A binder for this site on the DUF177 domain-containing protein from Clostridia faced a mixed chemical problem. The surface was built mostly of strands, with acidic, basic and hydroxyl-bearing side chains beside small nonpolar patches. Covering such a surface strips water from polar groups, which then need new partners.

Target sequence: MLDISHALKNPGRIYPLNVEVQLPELEVMGEVVSFENARITGELLGTGENVSVKGTVSADIIAHCARCLAPVRTSMETQVKETFVRPEKAGADSDAYPIVGTEIELEDLAKDALVLDLPMRFLCSEDCKGLCPKCGANRNERSCKCQEGEDNPFAAIRDLFSK

Starting antibody Fv: VH: EVQLQQSGPELVKPGASVKMSCKASGYTYTNIQFHWVKQKPGQGLEWIGYIYLNTGRTKYNEKFKGKATLTSDKSSSTAYMELSSLASEDSAVYYCARTDYSLELGYWGQGTLVTVSA VL: NIMMTQSPSSLAVSAGEKVTMSCKSSQSVFVSAVKIDFLAWYQQKPGQSPKLLIYWGSNRYSGVPDRFTGSGSGTDFTLTISSVQAEDLAVYYCHQARRTGTFGGGTKLEIK

Predicted structure:
């Protein structure tokens, strides 16, 4: 929780925002991802009874490569501009985030922003060669002499992607 | 076959800046990080920071913020480190290293010796 | 930052002896999304660049002799050399790659 009393007491004044956030592991479209070093940087602005957050959410994302299953770490940044309101003033269908007392929770904002901007799949390289369908070798780091076009023994790859 | 070739040794005066390079040959993964590591004579390895080759994004050890600046050139697979306001404590060997499929530092350059001499 | 503590700082053994060295991290190096402990061991022989020996806690890197064994999880890791040889004279560093990257202080191995 971040205390925002100063922004509520001083409407119209811009305050710098630079806060580390902790994000849980998430499952998105059948892929499990971890977030590391998640941070919101930007500006906090009081607008009367509400506060506005404008800035950048950044994180490192760790997941499996969709083709070779090796771990992938990639950096991500996305822009946010969102309003926090008191729950008693929000409508039933409000998209605004809640103010609780004089505090706000930035984790939900960061999570939503990053999830909306996630790639459909993670690759270790756009030219990833994947796994050998016969022997399971990671073709990016080892050559194998298995002949392509044989029966596909890699039902396990389908299983990993179909979950 | 992946190799890292670092630029040659530097002899510089206090207060100057130096920029060194690390060129990777061979296969380049999209999410490759180039790491820089300092080692003073007879001392251990000290992590400086890394840069993502594809995005140019950096992370620094707090100790080296303001001292080291990391950049990259994606088209040549080259990472750069500039050290500013050099002092005697900056005399060291500086290694570049590159992540592989394990996300560990599978490839290391030969090191660049920097000597700061009055 | 995740701090890495190695022990002992140095040791000397005779060829053929078993060696064990410890690495402890201030926080877990385990990443649940991929089920990997991002803990590695590096060997640096005199006058050489470091070389990766062990990755993901216990996996031997290509070309590493099977006398080198990594074990442990979470915050506590061990490198074991089952029968030390003369060419094993080096400083051994642990390293975490979960958050940024941090080396331990090293363990210097000498052969009597």
């Amino acid at each position: 929780m971040l205390d925002i009393s100063h922004a509520l007491k001083n409407p119209g004044r811009i305050y710098p925002l630079n806060v580390e956030v902790q994000l849980p592991e998430l499952e998105v479209m059948g892929e499990v991802v971890s977030f590391e070093n998640a941070r919101i940087t930007g500006e906090l602005l009081g607008t009367g009874e509400n506060v506005s957050v404008k800035g950048t959410v950044s994180a490192d994302i760790i997941a499996h490569c969709a083709r070779c299953l090796a771990p992938v770490r990639t950096s991500m940044e996305t822009q946010v501009k969102e309003t926090f309101v008191r729950p008693e003033k929000a409508g039933a269908d409000s998209d605004a985030y809640p103010i609780v007392g004089t505090e706000i929770e930035l984790e939900d904002l960061a999570k939503d922003a990053l999830v909306l901007d996630l790639p459909m799949r993670f690759l270790c390289s756009e030219d990833c060669k994947g796994l050998c369908p016969k022997c399971g070798a990671n073709r990016n780091e080892r050559s194998c002499k298995c002949q392509e076009g044989e029966d596909n023994p890699f039902a396990a790859i389908r299983d990993l992607f179909s979950k | 076959e992946v190799q890292l070739q670092q630029s040659g040794p530097e002899l510089v005066k206090p207060g100057a800046s130096v920029k060194m390079s690390c060129k990777a040959s061979g296969y380049t993964y999209t999410n490759i990080q180039f790491h820089w590591v300092k080692q003073k004579p007879g001392q251990g390895l000290e992590w400086i920071g890394y840069i993502y080759l594809n995005t140019g994004r950096t992370k620094y050890n707090e100790k080296f913020k303001g001292k080291a600046t990391l950049t990259s050139d994606k088209s040549s697979s080259t990472a750069y480190m500039e050290l500013s306001s050099l002092a005697s404590e900056d005399s060291a060997v500086y290694y570049c290293a590159r992540t592989d499929y394990s996300l560990e530092l599978g490839y290391w350059g030969q090191g660049t010796l920097v000597t700061v001499s009055a | 930052n995740i701090m890495m503590t190695q022990s002992p700082s140095s040791l000397a053994v005779s060829a053929g002896e078993k060696v064990t060295m410890s690495c402890k991290s201030s926080q877990s190096v385990f990443v649940s999304a991929v089920k990997i402990d991002f803990l590695a061991w590096y060997q640096q022989k005199p006058g050489q660049s470091p070389k990766l020996l062990i990755y993901w806690g216990s996996n031997r890197y290509s070309g590493v002799p099977d006398r080198f064994t990594g074990s442990g999880s979470g915050t506590d890791f061990t490198l074991t050399i089952s029968s030390v040889q003369a060419e094993d004279l080096a400083v051994y560093y642990c390293h975490q790659a979960r958050r940024t990257g941090t080396f331990g202080g090293g363990t210097k191995l000498e052969i009597k």

Every structure and binding outcome here was computed, and none was measured. Binder residues carry H: or L: for the heavy or light chain, target residues have no prefix, and numbering runs sequentially along each chain.

## Trial 1: H:Y29

H:Y29→W enlarged a CDR-H1 ring that rested against C124. Predicted affinity was essentially unchanged, and the starting design was retained. The tryptophan lay against N140 and E141 instead, while H:T30 lost its hydrogen bonds to C124 and E126, suggesting an even trade.

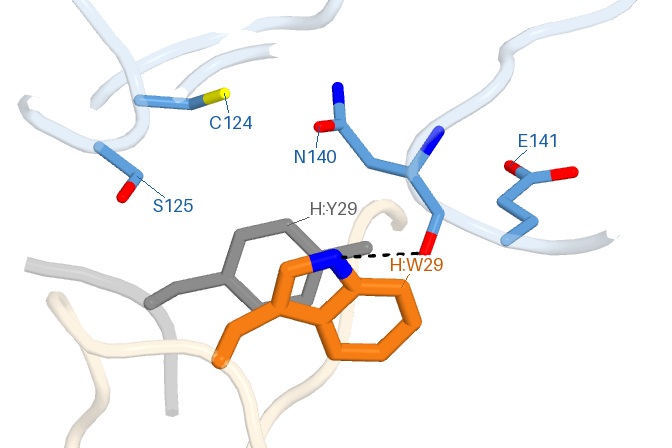
H:Y29→W, with the old side chain gray, the new one orange, and target residues C124, S125, N140 and E141 blue. The close-ups each come from a single predicted structure, whose polar contacts are dashed; only those that persist from model to model count as bonds in the text.

## Trial 2: H:T30

H:T30→A trimmed the threonine that hydrogen-bonded to the backbones of C124 and E126. The edit was predicted to be tolerated but was not adopted. Alanine preserved the backbone-to-backbone bond with C124, so the lost E126 bond probably contributed little.

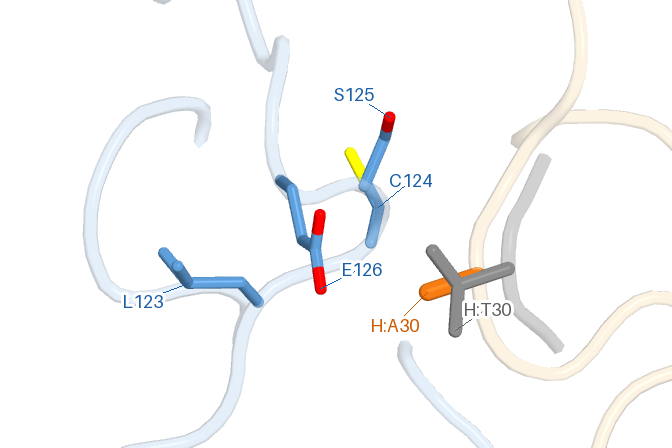
H:T30→A beside target residues L123, C124, S125 and E126.

## Trial 3: L:V34

L:V34→I added a carbon to a CDR-L1 valine nestled against I62, A63 and H64. Predicted affinity was lower, so valine stayed. Isoleucine touched the same residues, and H:Y29 gained a hydrogen bond to E141, so the contacts did not explain the decline.

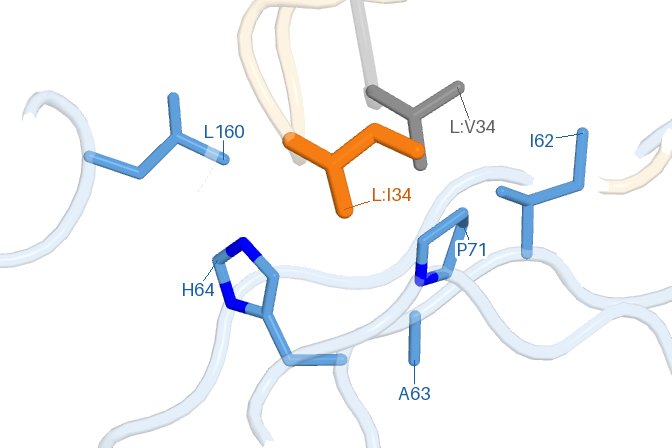
L:V34→I beside target residues I62, A63, H64 and P71.

## Trial 4: H:Y52, H:Y101, L:S32

H:Y52→R replaced a CDR-H2 ring that hydrogen-bonded to D60 and covered T74 and S75. Alongside it, H:Y101→H altered a CDR-H3 contact with E141, and L:S32→N changed a hydrogen-bond partner of E25. The set was computed to be neutral and was left behind.

Arginine bonded to the R73 backbone, histidine stayed against E141, and asparagine engaged E25 more extensively. H:K59 formed a salt bridge with D60, perhaps compensating for the tyrosine's departure.

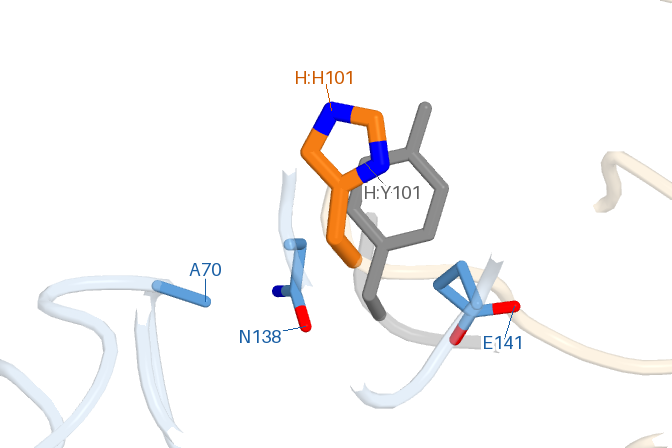
H:Y101→H near target residues A70, N138 and E141.

## Trial 5: H:Y52, H:K59, L:A97

H:Y52→N removed the ring beside D60, T74 and S75, while H:K59→W replaced a lysine that only grazed N37 and D60. In CDR-L3, L:A97→N changed a residue whose backbone bonded to R73. Together they were predicted to boost binding, and this became the best design so far.

H:W59 spread across E20, N37 and R39, H:N52 hydrogen-bonded to S75, and L:N97 kept the backbone bond. H:Y50 also gained a bond to N37. The broad tryptophan contact plausibly helped, although no edit was tested alone.

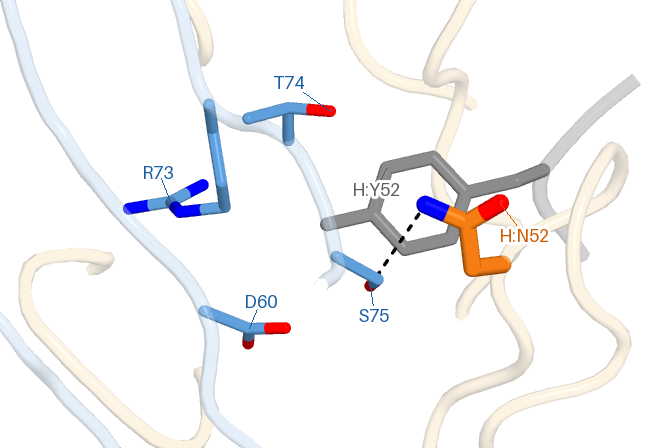
H:Y52→N among target residues D60, R73, T74 and S75.

## Trial 6: H:N52

H:N52→W put a large aromatic in place of the asparagine that contacted S75. Predicted affinity was higher, and the edit was carried forward. Tryptophan hydrogen-bonded to D60 and lay across D60, R73, T74 and S75. Its indole offered both a flat face and an NH donor, which apparently outweighed the loss of some CDR-H1 contacts with C124.

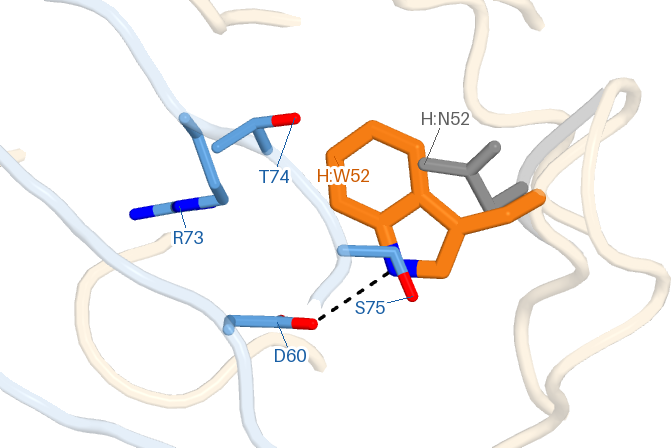
H:N52→W among target residues D60, R73, T74 and S75.

## Trial 7: H:W52, L:R99

H:W52→Y exchanged the indole on that patch for a phenol, and L:R99→G removed a salt bridge to E36. Expected affinity hardly moved, and the pair was set aside. Tyrosine reached the same residues as tryptophan, and the glycine backbone bonded to N37. Either both edits were harmless or their effects cancelled.

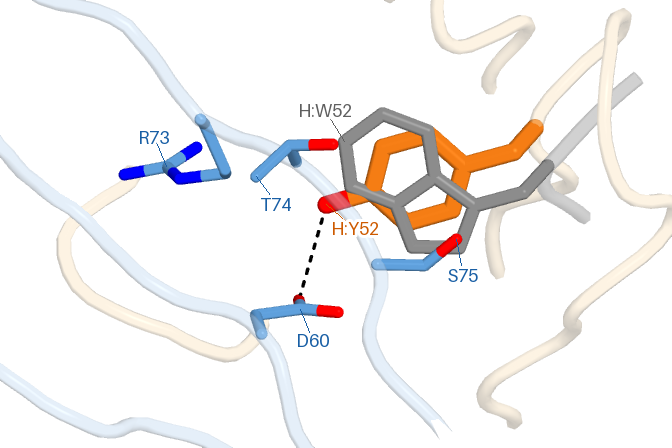
H:W52→Y beside target residues D60, R73, T74 and S75.

## Trial 8: H:Y50, H:W52, L:S32

H:Y50→R replaced a hydrogen-bond partner of N37 and D60, H:W52→Y again changed the ring next to D60, and L:S32→Y replaced the serine bonded to E25. The combination was computed to be strongly unfavorable and was discarded.

H:R50 formed a salt bridge with D60 but sat close to the positive R73. L:Y32 touched E25 without bonding, and H:R57 shifted from N37, S58 and A59 toward S75 and E77. Charge repulsion was a plausible cause, though it was not isolated.

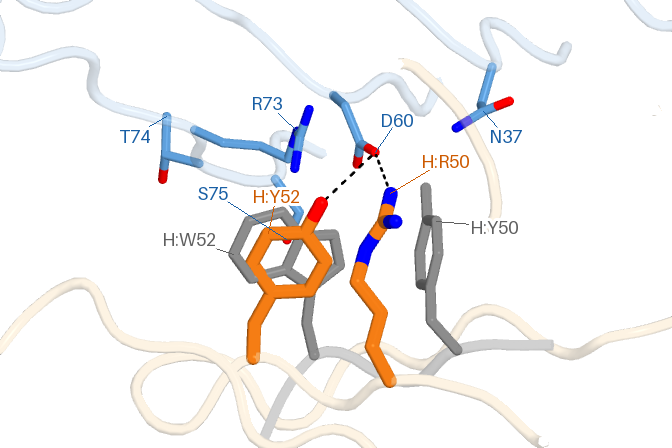
H:W52→Y and H:Y50→R with target residues N37, D60, R73, T74 and S75.

## Trial 9: H:R57, H:Y101, L:V31

H:R57→L removed a salt bridge to D60 and hydrogen bonds to N37 and S58. It came with H:Y101→K, at the ring originally against E141, and L:V31→M, at a valine touching I62. These edits were predicted to be tolerated, without displacing the best design so far.

Leucine leaned on S58 and E77, lysine scarcely reached N140, and methionine spanned S34, E36 and I62. The new packing may have offset the lost polar bonds.

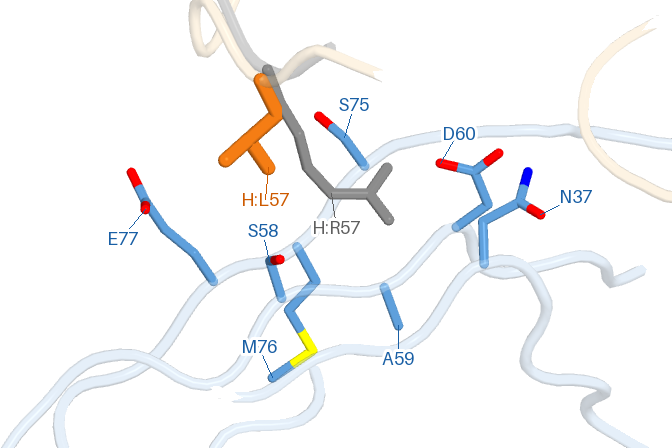
H:R57→L near target residues N37, S58, A59, D60 and E77.

## Trial 10: H:N31, H:Y50, L:R98

H:N31→Y replaced an asparagine bonded to T74 and the C124 backbone. H:Y50→P removed the hydroxyl serving N37 and D60, and L:R98→T took away a salt bridge to E36. Predicted affinity was far lower, and none was kept.

H:Y31 rested on T74, but proline made no lasting contact and threonine only brushed E36 and R73. H:W59 also lost E20, A38 and R39. Missing polar bonds or backbone strain from proline could each have contributed.

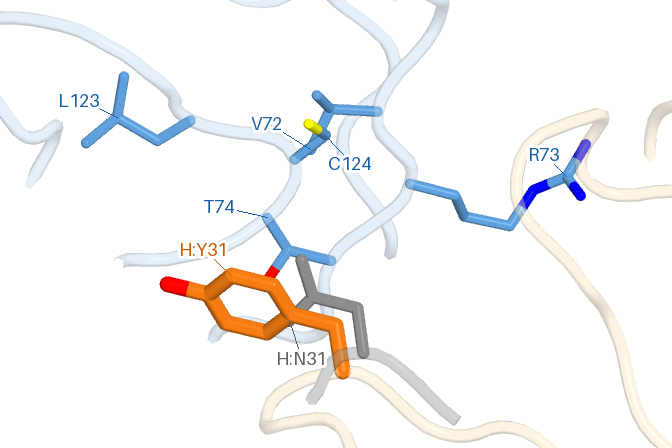
H:N31→Y near target residues V72, R73, T74 and C124.

## Trial 11: H:T28, H:N31

H:T28→S changed a residue with no stable target contact, while H:N31→L removed the amide bonded to T74 and C124. Modelled binding stayed level, and neither edit was adopted. Leucine lay against both former partners, suggesting that nonpolar contact could substitute for those hydrogen bonds.

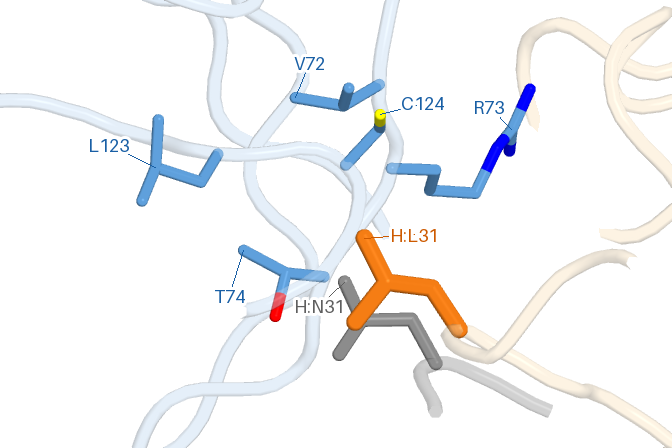
H:N31→L near target residues T74, L123 and C124.

## Trial 12: L:R99, L:G101

L:R99→G again removed an arginine paired with E36, now alongside L:G101→S at a position without a steady target partner. The pair was expected to enhance affinity and joined the best design so far.

The L:G99 backbone hydrogen-bonded to N37 and R73, while serine found no lasting contact. Glycine's flexibility may have let the loop settle closer, although an indirect effect of serine remained possible.

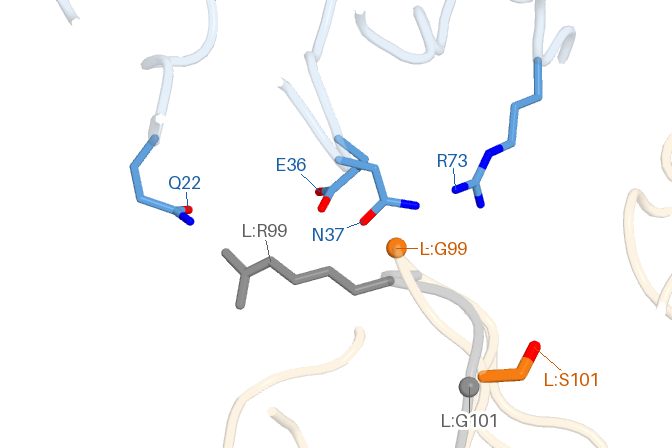
L:R99→G and L:G101→S with target residues Q22, E36, N37 and R73.

## Trial 13: H:N31

H:N31→M replaced the asparagine that now touched and hydrogen-bonded to T74. No clear change in affinity was predicted, so asparagine remained. Methionine settled against S75, further suggesting that the T74 bond was dispensable.

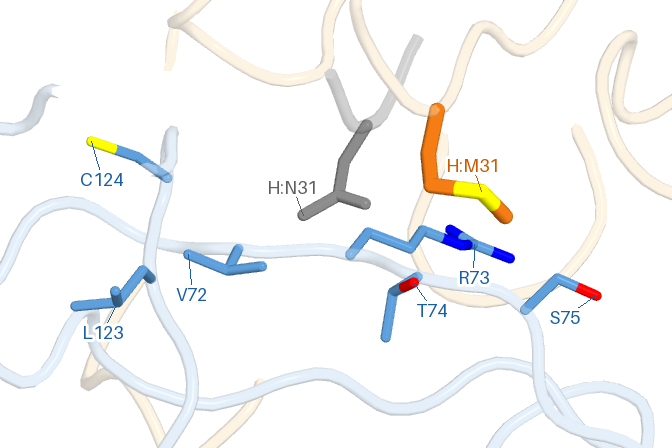
H:N31→M near target residues T74, S75 and C124.

## Trial 14: H:T55

H:T55→N swapped a CDR-H2 threonine hydrogen-bonded to S75 for an amide. The edit was computed to be neutral and was not retained. Asparagine also bonded to S75, so the two side chains probably did the same job.

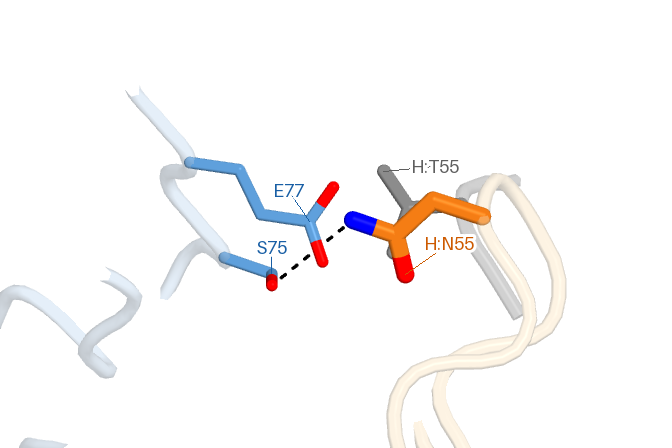
H:T55→N beside target residues S75 and E77.

## Trial 15: H:W59, L:V31, L:N97

H:W59→Y shrank the ring covering E20, N37, A38 and R39. L:V31→W enlarged the valine on I62, and L:N97→D added charge where the backbone bonded to R73. The set was predicted to diminish binding sharply and was rejected.

Tyrosine bonded to E20 but gave up A38 and R39, tryptophan reached S34, E36 and I62, and aspartate added a salt bridge to R73. Meanwhile, L:R98 lost its bonds to E36 and R73. Reduced coverage or a disturbed CDR-L3 may have outweighed the gains.

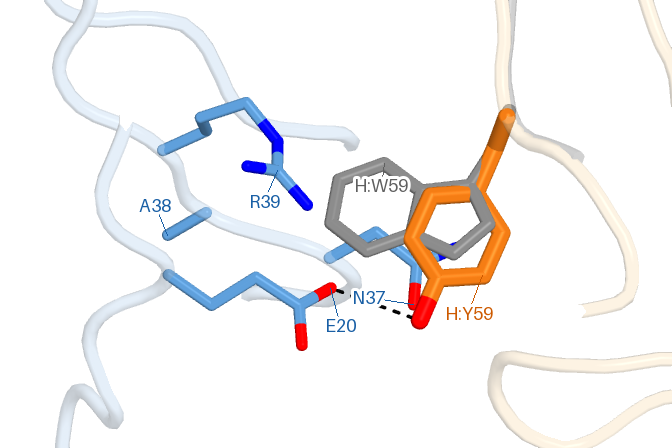
H:W59→Y beside target residues E20, N37, A38 and R39.

## The resulting design

The overall best came from trial 12, with predicted affinity far higher than at the start. It carried H:Y52→W, H:K59→W, L:A97→N, L:R99→G and L:G101→S, and its interface was modelled with confidence.

Final sequence: VH: EVQLQQSGPELVKPGASVKMSCKASGYTYTNIQFHWVKQKPGQGLEWIGYIWLNTGRTWYNEKFKGKATLTSDKSSSTAYMELSSLASEDSAVYYCARTDYSLELGYWGQGTLVTVSA VL: NIMMTQSPSSLAVSAGEKVTMSCKSSQSVFVSAVKIDFLAWYQQKPGQSPKLLIYWGSNRYSGVPDRFTGSGSGTDFTLTISSVQAEDLAVYYCHQNRGTSTFGGGTKLEIK

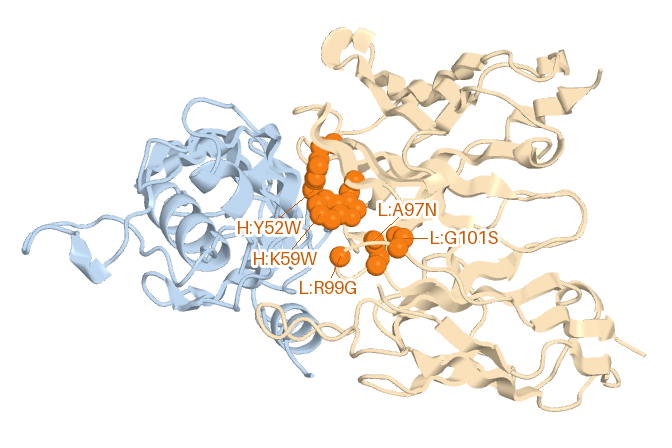
The final complex, with the target pale blue, the binder pale orange, and side chains differing from the start as orange spheres.

## What this target wanted

The predictions favored broad aromatics in CDR-H2: tryptophan at H:52 over D60 and R73 to S75, tryptophan at H:59 over E20 and N37 to R39, and tyrosine at H:50 bonding to N37 and D60. Only the advantage of H:W52 over asparagine was isolated.

In the light chain, they favored backbone hydrogen bonds from L:97 to L:99, with glycine at L:99 accompanied by serine at L:101, and arginine at L:98 facing E36. Valine suited L:34, and a small polar residue at L:32 served E25. Positions H:29, H:30, H:31, H:55, H:57 and H:101 appeared more forgiving.

The predictions argued against isoleucine at L:34. Less directly, they disfavored combinations that put arginine or proline at H:50, reduced coverage by H:59, or broke the L:R98 salt bridge. A new salt bridge did not guarantee higher predicted affinity on a surface where opposite charges lay so close together.